The target is a bacterial protein containing a DUF2493 domain. The site in question is a patch of helices and adjoining loops, and the binder is a nanobody (VHH).

Target sequence: MSGEQELYWKRNSTKSEGLTIAVVGPRTIKGRNAVLGLLERVNRHKSIAALVHGGTPGPELFAAQWAAEKGLRVACCAADWVTHQELGAVERNRRMIEHYQPDGVIVFSGAVFGDDLAARAGAAKIPVMRPALPQGA

Starting binder: QVQLQESGGGLVQAGGSLRLSCAASGNYSRINAMGWYRQAPGKEREFVAGILDTDTFYADSVKGRFTISRDNAKNTVYLQMNSLKPEDTAVYYCAAVEEKPRKFYWGQGTQVTVSS

Predicted complex (target, then binder):
Amino acid sequence: MSGEQELYWKRNSTKSEGLTIAVVGPRTIKGRNAVLGLLERVNRHKSIAALVHGGTPGPELFAAQWAAEKGLRVACCAADWVTHQELGAVERNRRMIEHYQPDGVIVFSGAVFGDDLAARAGAAKIPVMRPALPQGA
Amino acid sequence: QVQLQESGGGLVQAGGSLRLSCAASGNYSRINAMGWYRQAPGKEREFVAGILDTDTFYADSVKGRFTISRDNAKNTVYLQMNSLKPEDTAVYYCAAVEEKPRKFYWGQGTQVTVSS
């Protein structure tokens, strides 16, 4: 993740424009319709202005594509070390909460150290959703 | 640029203990995450334990037997390994994450051999 992307995010994020939602999930090709359906329901309940994801193929990229197609702000808060996912994931989780300050976090089952992100969000009093991915969609 | 130096490896009988140390040196601003990976012959390198700020993390295979800690004044991380098993035999690598710039570093490795 580049410092220019983080600076752009801070300059252009405001609480009055709608929700900033962070999404993490497993590496998979499955579940696109479930991910999009959930995001549509959240967006109907309260407008989403920005999406933060970790860059993992699957729910995170499905969500990023959905947000881009709607013209929302999208940021990738990736672990920089794909082959060292454990230290990278926990370091990324801290940045996701501290730097991007989401209004809500969605943790799909199977996300690497997803329980750690949920715990950090809880400590920061940020609402967490923990959906499962359906097997076929 | 960070250099990591592991020490404390060696030969130990099953049920015994070892304490690994990893000291960070070089020209760097801040190291905020450190940890240990291991690689047994013919296997992939696997995560063992990590520490980020005050939070500690462990692979399931070592929970309850290994304890990670660090001395921030010395930029040194420790791995206390108790109740060692032959399956713990591996080269243990220290790893570190520098905050600015964000970079990942490996140590040279230290051999741990657990005999039955």

Numbering is sequential along each chain and follows no antibody scheme. On the target, the site combines loop residues D80, W81, H84 and F113 with helical residues including E86, L87, V90, E91, R94, R95, D116 and R120. All structures here are predicted, and each outcome comes from comparing computed interfaces, with nothing measured. Every variant is made from the baseline, the best design up to that point.

## Variant 1: N32S, G35T, D53G, K103F

Binder D53, in CDR2, forms a salt bridge with target R94, while N32, G35 and K103 only graze target R94, L87 and W81, respectively. With these mutations, the binder ends up binding worse in the prediction. No reliable pose emerges. Losing the salt bridge is a plausible cause, though any of the four could contribute. The starting design remains the baseline.

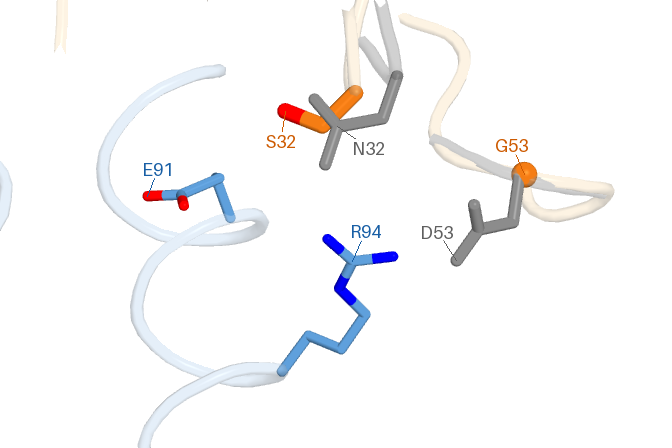
N32S and D53G near target E91 and R94, with old side chains in gray, new ones in orange and target residues in blue. Here and below, any dashes link polar atoms that lie close in one sampled model; some don't hold up in repeat predictions, and the text doesn't count them.

## Variant 2: V97K

Binder V97, in CDR3, rests against target W81. For the V97K variant, the predicted strength of binding shrinks, and the mutation is dropped. Its contacts are uncertain, but lysine probably pays a price for bringing a charge into a partly buried spot.

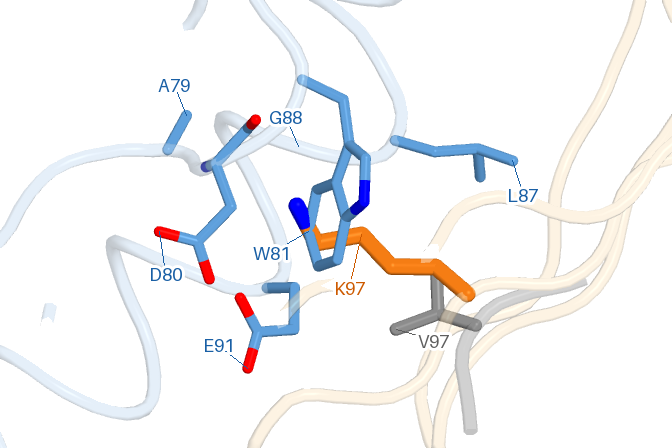
V97K among target D80, W81, L87 and E91.

## Variant 3: D55H, V97L, E99R, R102K

Binder D55, in CDR2, pairs with target R120. In CDR3, V97 touches target W81, E99 has no steady partner, and R102 pairs with target D80 while lying near the like-charged target R95. Compared with the baseline, these mutations produce much tighter predicted binding, and all four are carried forward.

H55 now hydrogen-bonds to target D116, and the longer L97 reaches target W81, L87 and E91. R99 forms a salt bridge with target E91 and lies against target W81 and R95, despite the latter's positive charge. K102 keeps the bridge to target D80 without approaching R95. Elsewhere, binder E98 gains a backbone hydrogen bond to target W81, binder L52 meets target E91, and binder F57 trades target D116 for L87. Fuller packing and better charge pairing likely help, but no single mutation can take the credit.

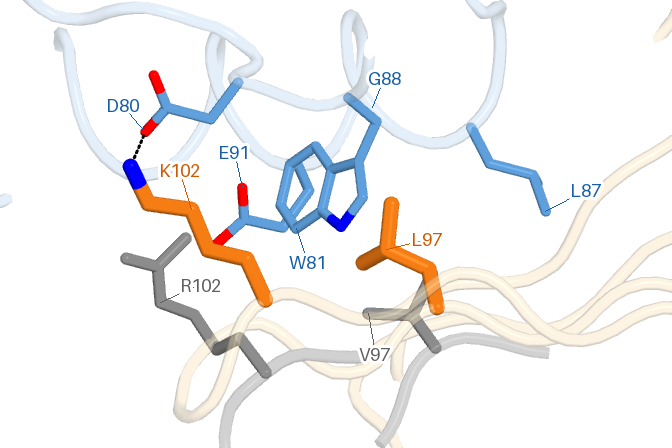
R102K and V97L with target D80, W81, L87 and E91.

## Variant 4: F104Y

The ring of binder F104, in CDR3, sits against target W81 and L87. As for F104Y, the binder is predicted to end up binding far worse, so the baseline stands. The complex cannot be modelled with confidence. Tyrosine adds only a hydroxyl, which suggests that this spot has no spare room or no partner for a buried polar group.

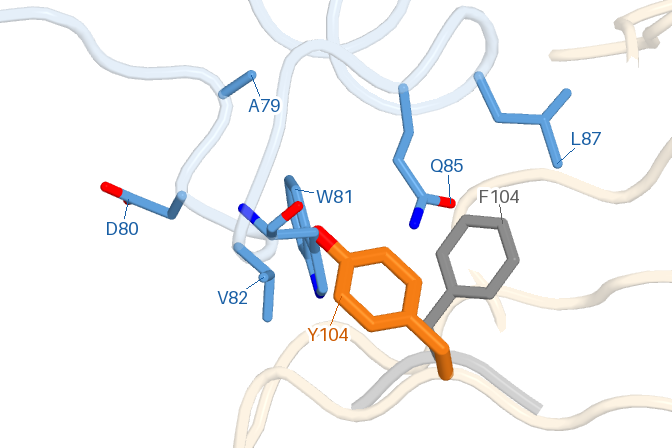
F104Y beside target W81, Q85 and L87.

## Variant 5: H55D, R99E, K100I, K102G

Binder H55 hydrogen-bonds to target D116, R99 and K102 form salt bridges with target E91 and D80, and K100 has no lasting contact. For this variant, the computed strength of binding shrinks sharply, and it is set aside without a dependable pose. Together the mutations make the binder more negative opposite acidic target residues, so repulsion is a reasonable guess.

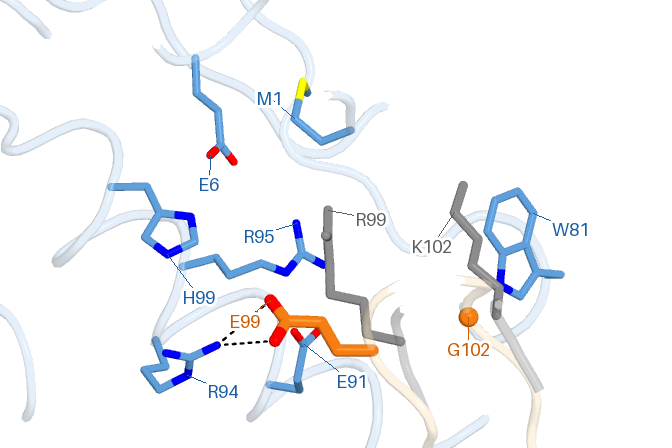
R99E and K102G with target W81, E91, R94 and R95.

## Variant 6: F104A

Alanine removes the ring with which binder F104 touches target W81 and L87. F104A, when compared with the baseline, produces tighter predicted binding and is kept.

A104 sits against target H84, which also gains packing from binder L97 and a backbone hydrogen bond from binder Y105. Binder R99 picks up a salt bridge to target D80. The small side chain seems to let CDR3 settle against the target loop, and crowding here would also explain the tyrosine result. A residue can make contacts and still obstruct a better arrangement.

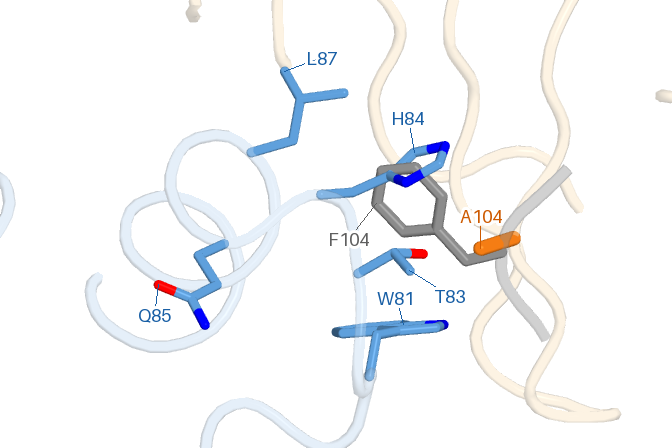
F104A with target W81, H84 and L87.

## Variant 7: R99W

Binder R99 now pairs with target D80 and lies along target W81 and R95. With R99W, the binder ends up with far worse predicted binding, and arginine stays. No trustworthy pose is available. The broad, rigid indole may not fit where a flexible arginine does, and it cannot form the salt bridge.

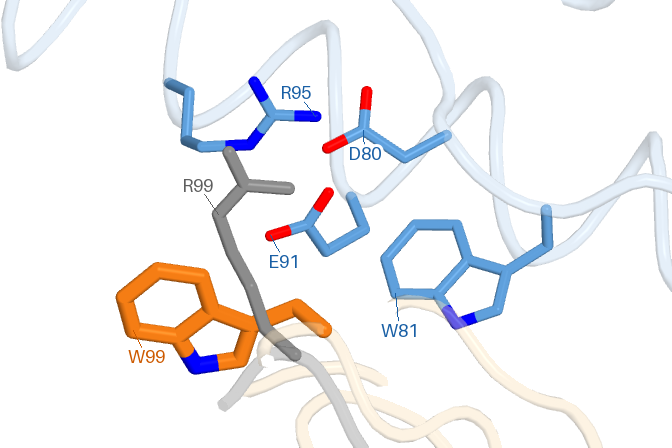
R99W near target D80, W81, E91 and R95.

## Variant 8: G50D

Binder G50, in CDR2, just brushes target L87. For the G50D variant, the expected strength of binding falls steeply, and the baseline is unchanged. The binder's placement is uncertain, but aspartate plausibly pushes both bulk and charge against the nonpolar leucine.

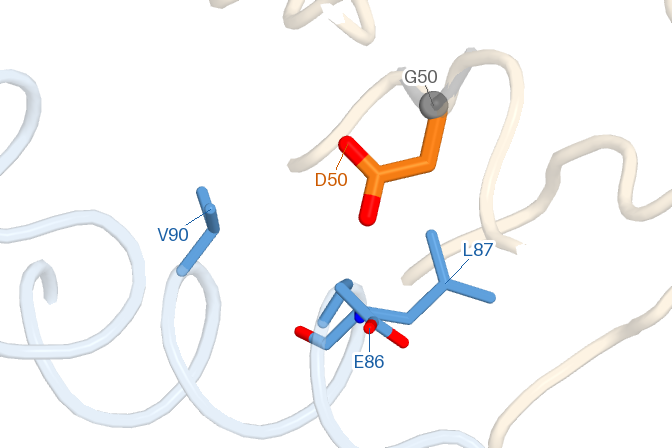
G50D facing target E86, L87 and V90.

## Variant 9: A33V

Binder A33, in CDR1, makes no consistent contact with the target. Set against the baseline, A33V produces tighter modelled binding and is carried forward. Valine reaches target L87 and E91, while binder R99 loses its bridge to target D80. The added methyl groups probably fill a gap beside the helix, outweighing that loss.

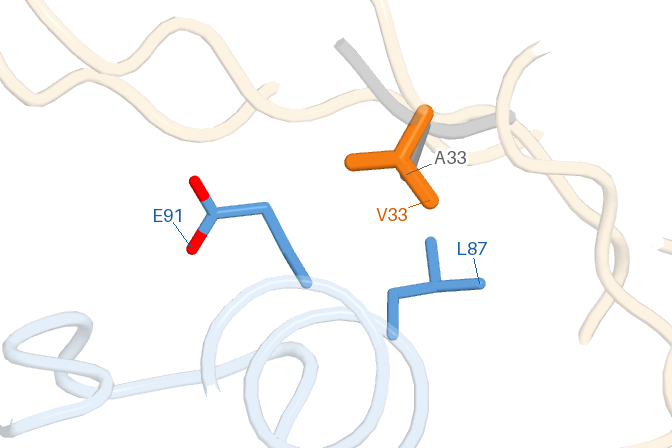
A33V beside target L87 and E91.

## Variant 10: F57V, Y58I, A95W, R99Y

In the binder's CDR2, F57 covers target L87, V90 and F113, and Y58 skims that same F113. In CDR3, A95 lightly touches target H84 and L87, and R99 lies on target W81 and R95. As for this combination, the binder ends up binding far worse in the prediction, and it is discarded. With no clear pose, the cause stays open: lost aromatic packing at binder position 57 and crowding at 95 are both candidates.

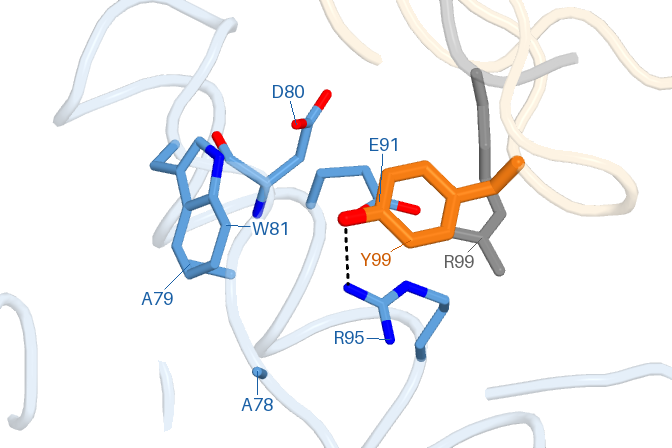
R99Y with target D80, W81, E91 and R95.

## Variant 11: G50A

Alanine adds a methyl group where binder G50 grazes target L87. For the G50A variant, the predicted strength of binding shrinks greatly, so glycine stays. A50 does press against target L87, and binder R99 regains its bridge to target D80. However, target W81 loses its hydrogen bond with binder E98 and its packing with R99, and binder V33 leaves target E91. The methyl appears to act as a wedge, disturbing contacts some distance away.

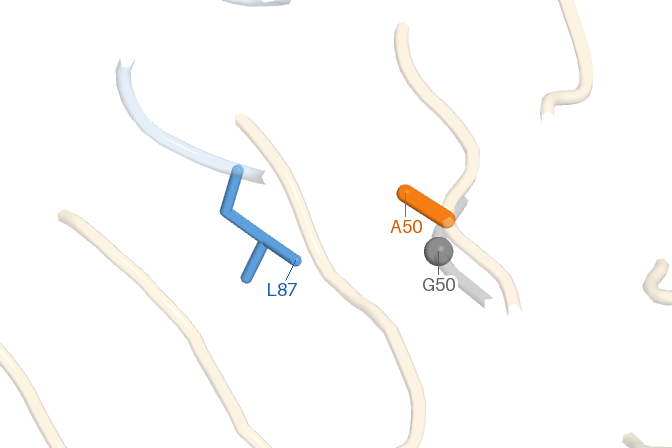
G50A next to target L87.

## Variant 12: M34P

Binder M34, in CDR1, has only marginal contact with target L87. Relative to the baseline, M34P produces much looser predicted binding and is not kept. No convincing complex results. This residue usually points into a nanobody's core, and proline likely disrupts both that packing and the strand's backbone hydrogen bonding.

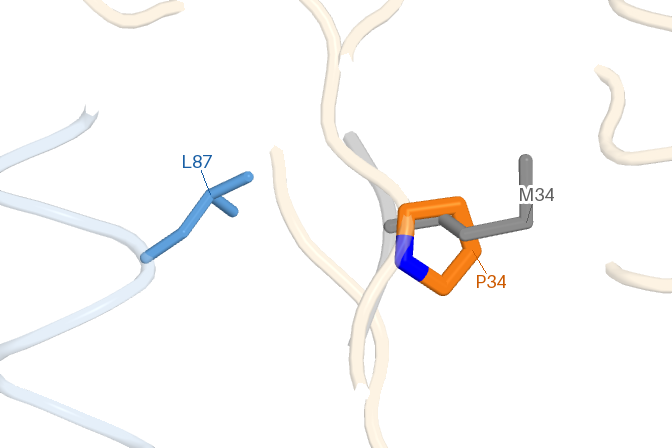
M34P near target L87.

## Variant 13: R99F

In the current baseline, binder R99 leans on target W81 and R95, close to the latter's like charge and without a salt bridge. As for R99F, the binder is predicted to bind about as well as before, and the baseline keeps arginine.

F99 contacts target W81 and E91. Other contacts shuffle: binder A104 gains target W81, for example, while binder E98 loses its hydrogen bond to it. Positive charge therefore seems dispensable here. Tryptophan may simply be too large, although it appears on a different baseline.

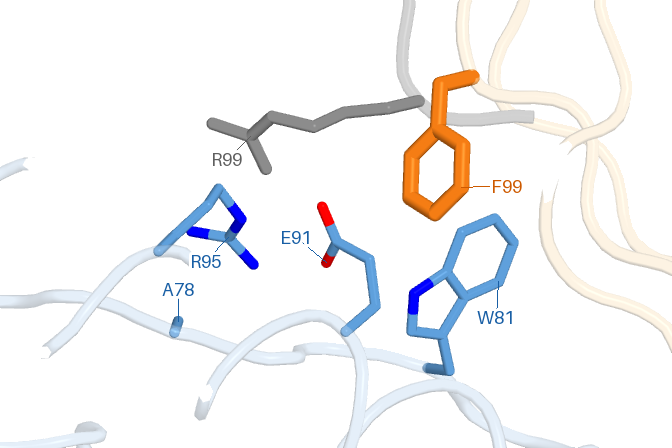
R99F among target A78, W81, E91 and R95.

## Variant 14: A96I

Binder A96, in CDR3, lies at the edge of contact with target H84 and L87. For the A96I variant, the computed strength of binding shrinks, and alanine is retained. I96 still grazes target H84, and so small a change in contacts does not explain the result.

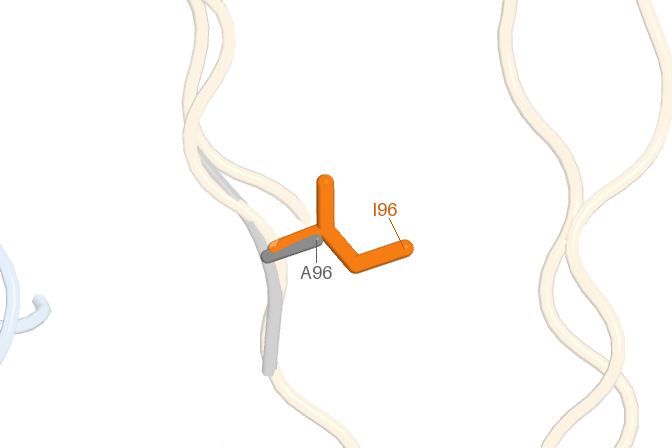
A96I, with no target residue close enough to draw.

## Variant 15: N32Q

Binder N32, in CDR1, skims target E91 and R94. N32Q, when compared with the baseline, produces roughly equivalent predicted binding and is not adopted. Q32 only brushes target R94, and binder V33 loses contact with target E91. This peripheral position apparently accepts either amide.

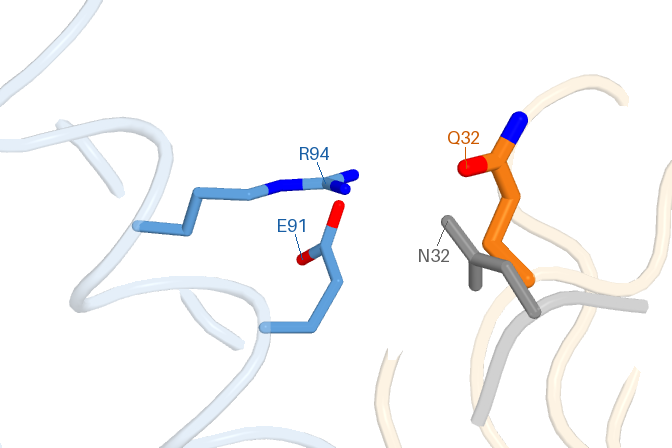
N32Q near target E91 and R94.

## Variant 16: L52R, D53F, F57M, L97F

Binder L52 rests on target V90 and R94, and D53 pairs with that arginine. Binder F57 covers target L87, V90 and F113, while binder L97 meets target W81, H84 and L87. With all four replaced, the binder ends up with far worse expected binding, and the baseline holds. The pose is unresolved. Removing a salt bridge while reshaping several nonpolar contacts probably disrupts the fit, but the effects cannot be separated.

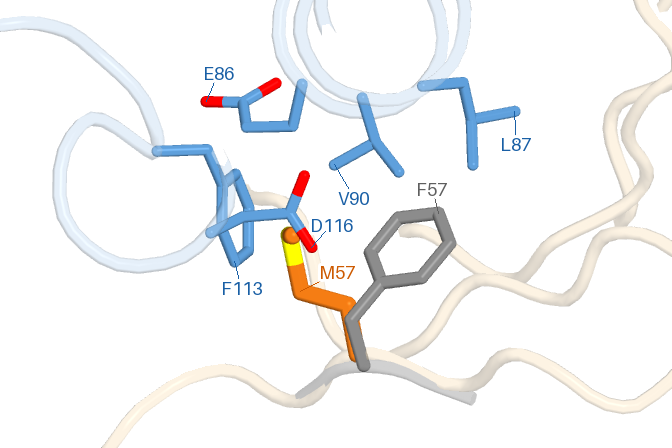
F57M with target L87, V90, F113 and D116.

## Variant 17: G50S

Serine puts a small polar side chain where binder G50 lightly meets target L87. For the G50S variant, the modelled strength of binding drops sharply, and the mutation is rejected. There is no firm pose to inspect. Since charged, nonpolar and polar replacements all fare badly, the likely requirement is glycine's minimal size, or perhaps its backbone freedom.

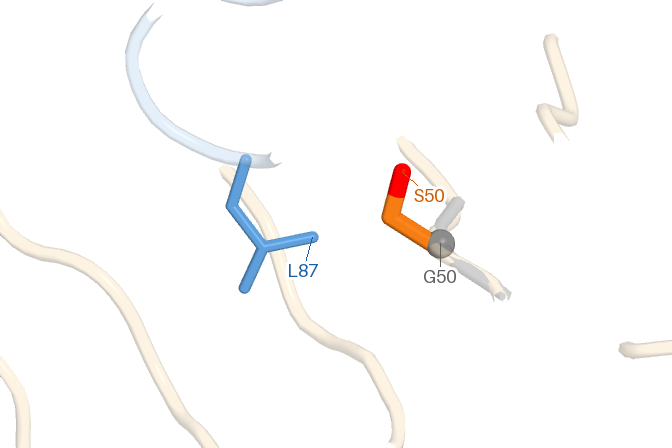
G50S beside target L87.

## Variant 18: H55R, A95N, K103V, A104Q

Binder H55 hydrogen-bonds to target D116, and A95 grazes target H84 and L87. Binder K103 makes a backbone hydrogen bond to target W81, and A104 sits against target H84. Compared with the baseline, these mutations produce much looser predicted binding, and none is kept. The new contacts cannot be assigned reliably. Larger polar residues may crowd target H84, though the other changes could matter as much.

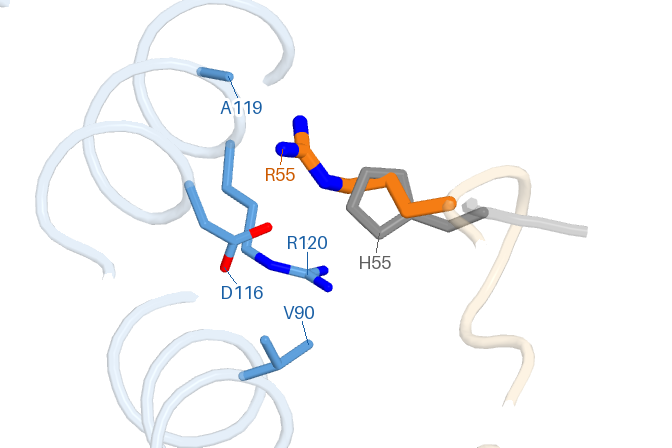
H55R near target V90, D116 and R120.

## The best design and what the target favors

The best design is variant 9, which carries A33V, D55H, V97L, E99R, R102K and F104A. It is predicted to bind far better than the start, with a confidently modelled interface.

Final binder: QVQLQESGGGLVQAGGSLRLSCAASGNYSRINVMGWYRQAPGKEREFVAGILDTHTFYADSVKGRFTISRDNAKNTVYLQMNSLKPEDTAVYYCAALERKPKKAYWGQGTQVTVSS

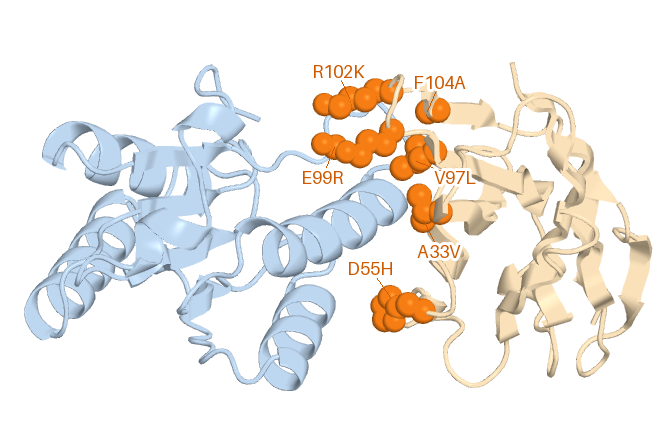
The whole final complex, with the target in pale blue, the binder in pale orange and side chains that differ from the start as orange spheres.

The predictions favor a binder that surrounds target L87 with nonpolar and aromatic side chains: V33, F57 and L97 from the CDRs, and Y37 and F47 from the framework. Binder L52 and F57 extend this surface over target V90, binder F47 and F57 cover target F113, and binder Y37 hydrogen-bonds to target E86.

Along the target loop bearing W81 and H84, they favor a closely fitting CDR3, with a small alanine at 104 and backbone hydrogen bonds from E98, K103 and Y105, supported by framework W106. Binder position 99 can meet target W81 with either arginine or phenylalanine. Around the rim, the favored design pairs binder D53 with target R94, binder H55 with target D116, and binder K102 with target D80, though none of these pairings is tested alone.

The predictions argue against replacing the binder's glycine at 50, and against proline at 34, isoleucine at 96, lysine at 97, tryptophan at 99 and tyrosine at 104. Less directly, they disfavor extra negative charge opposite the target's acidic residues. Modest nonpolar bulk is favored where there seems to be a gap, as at binder position 33, and small residues where the two surfaces already come close.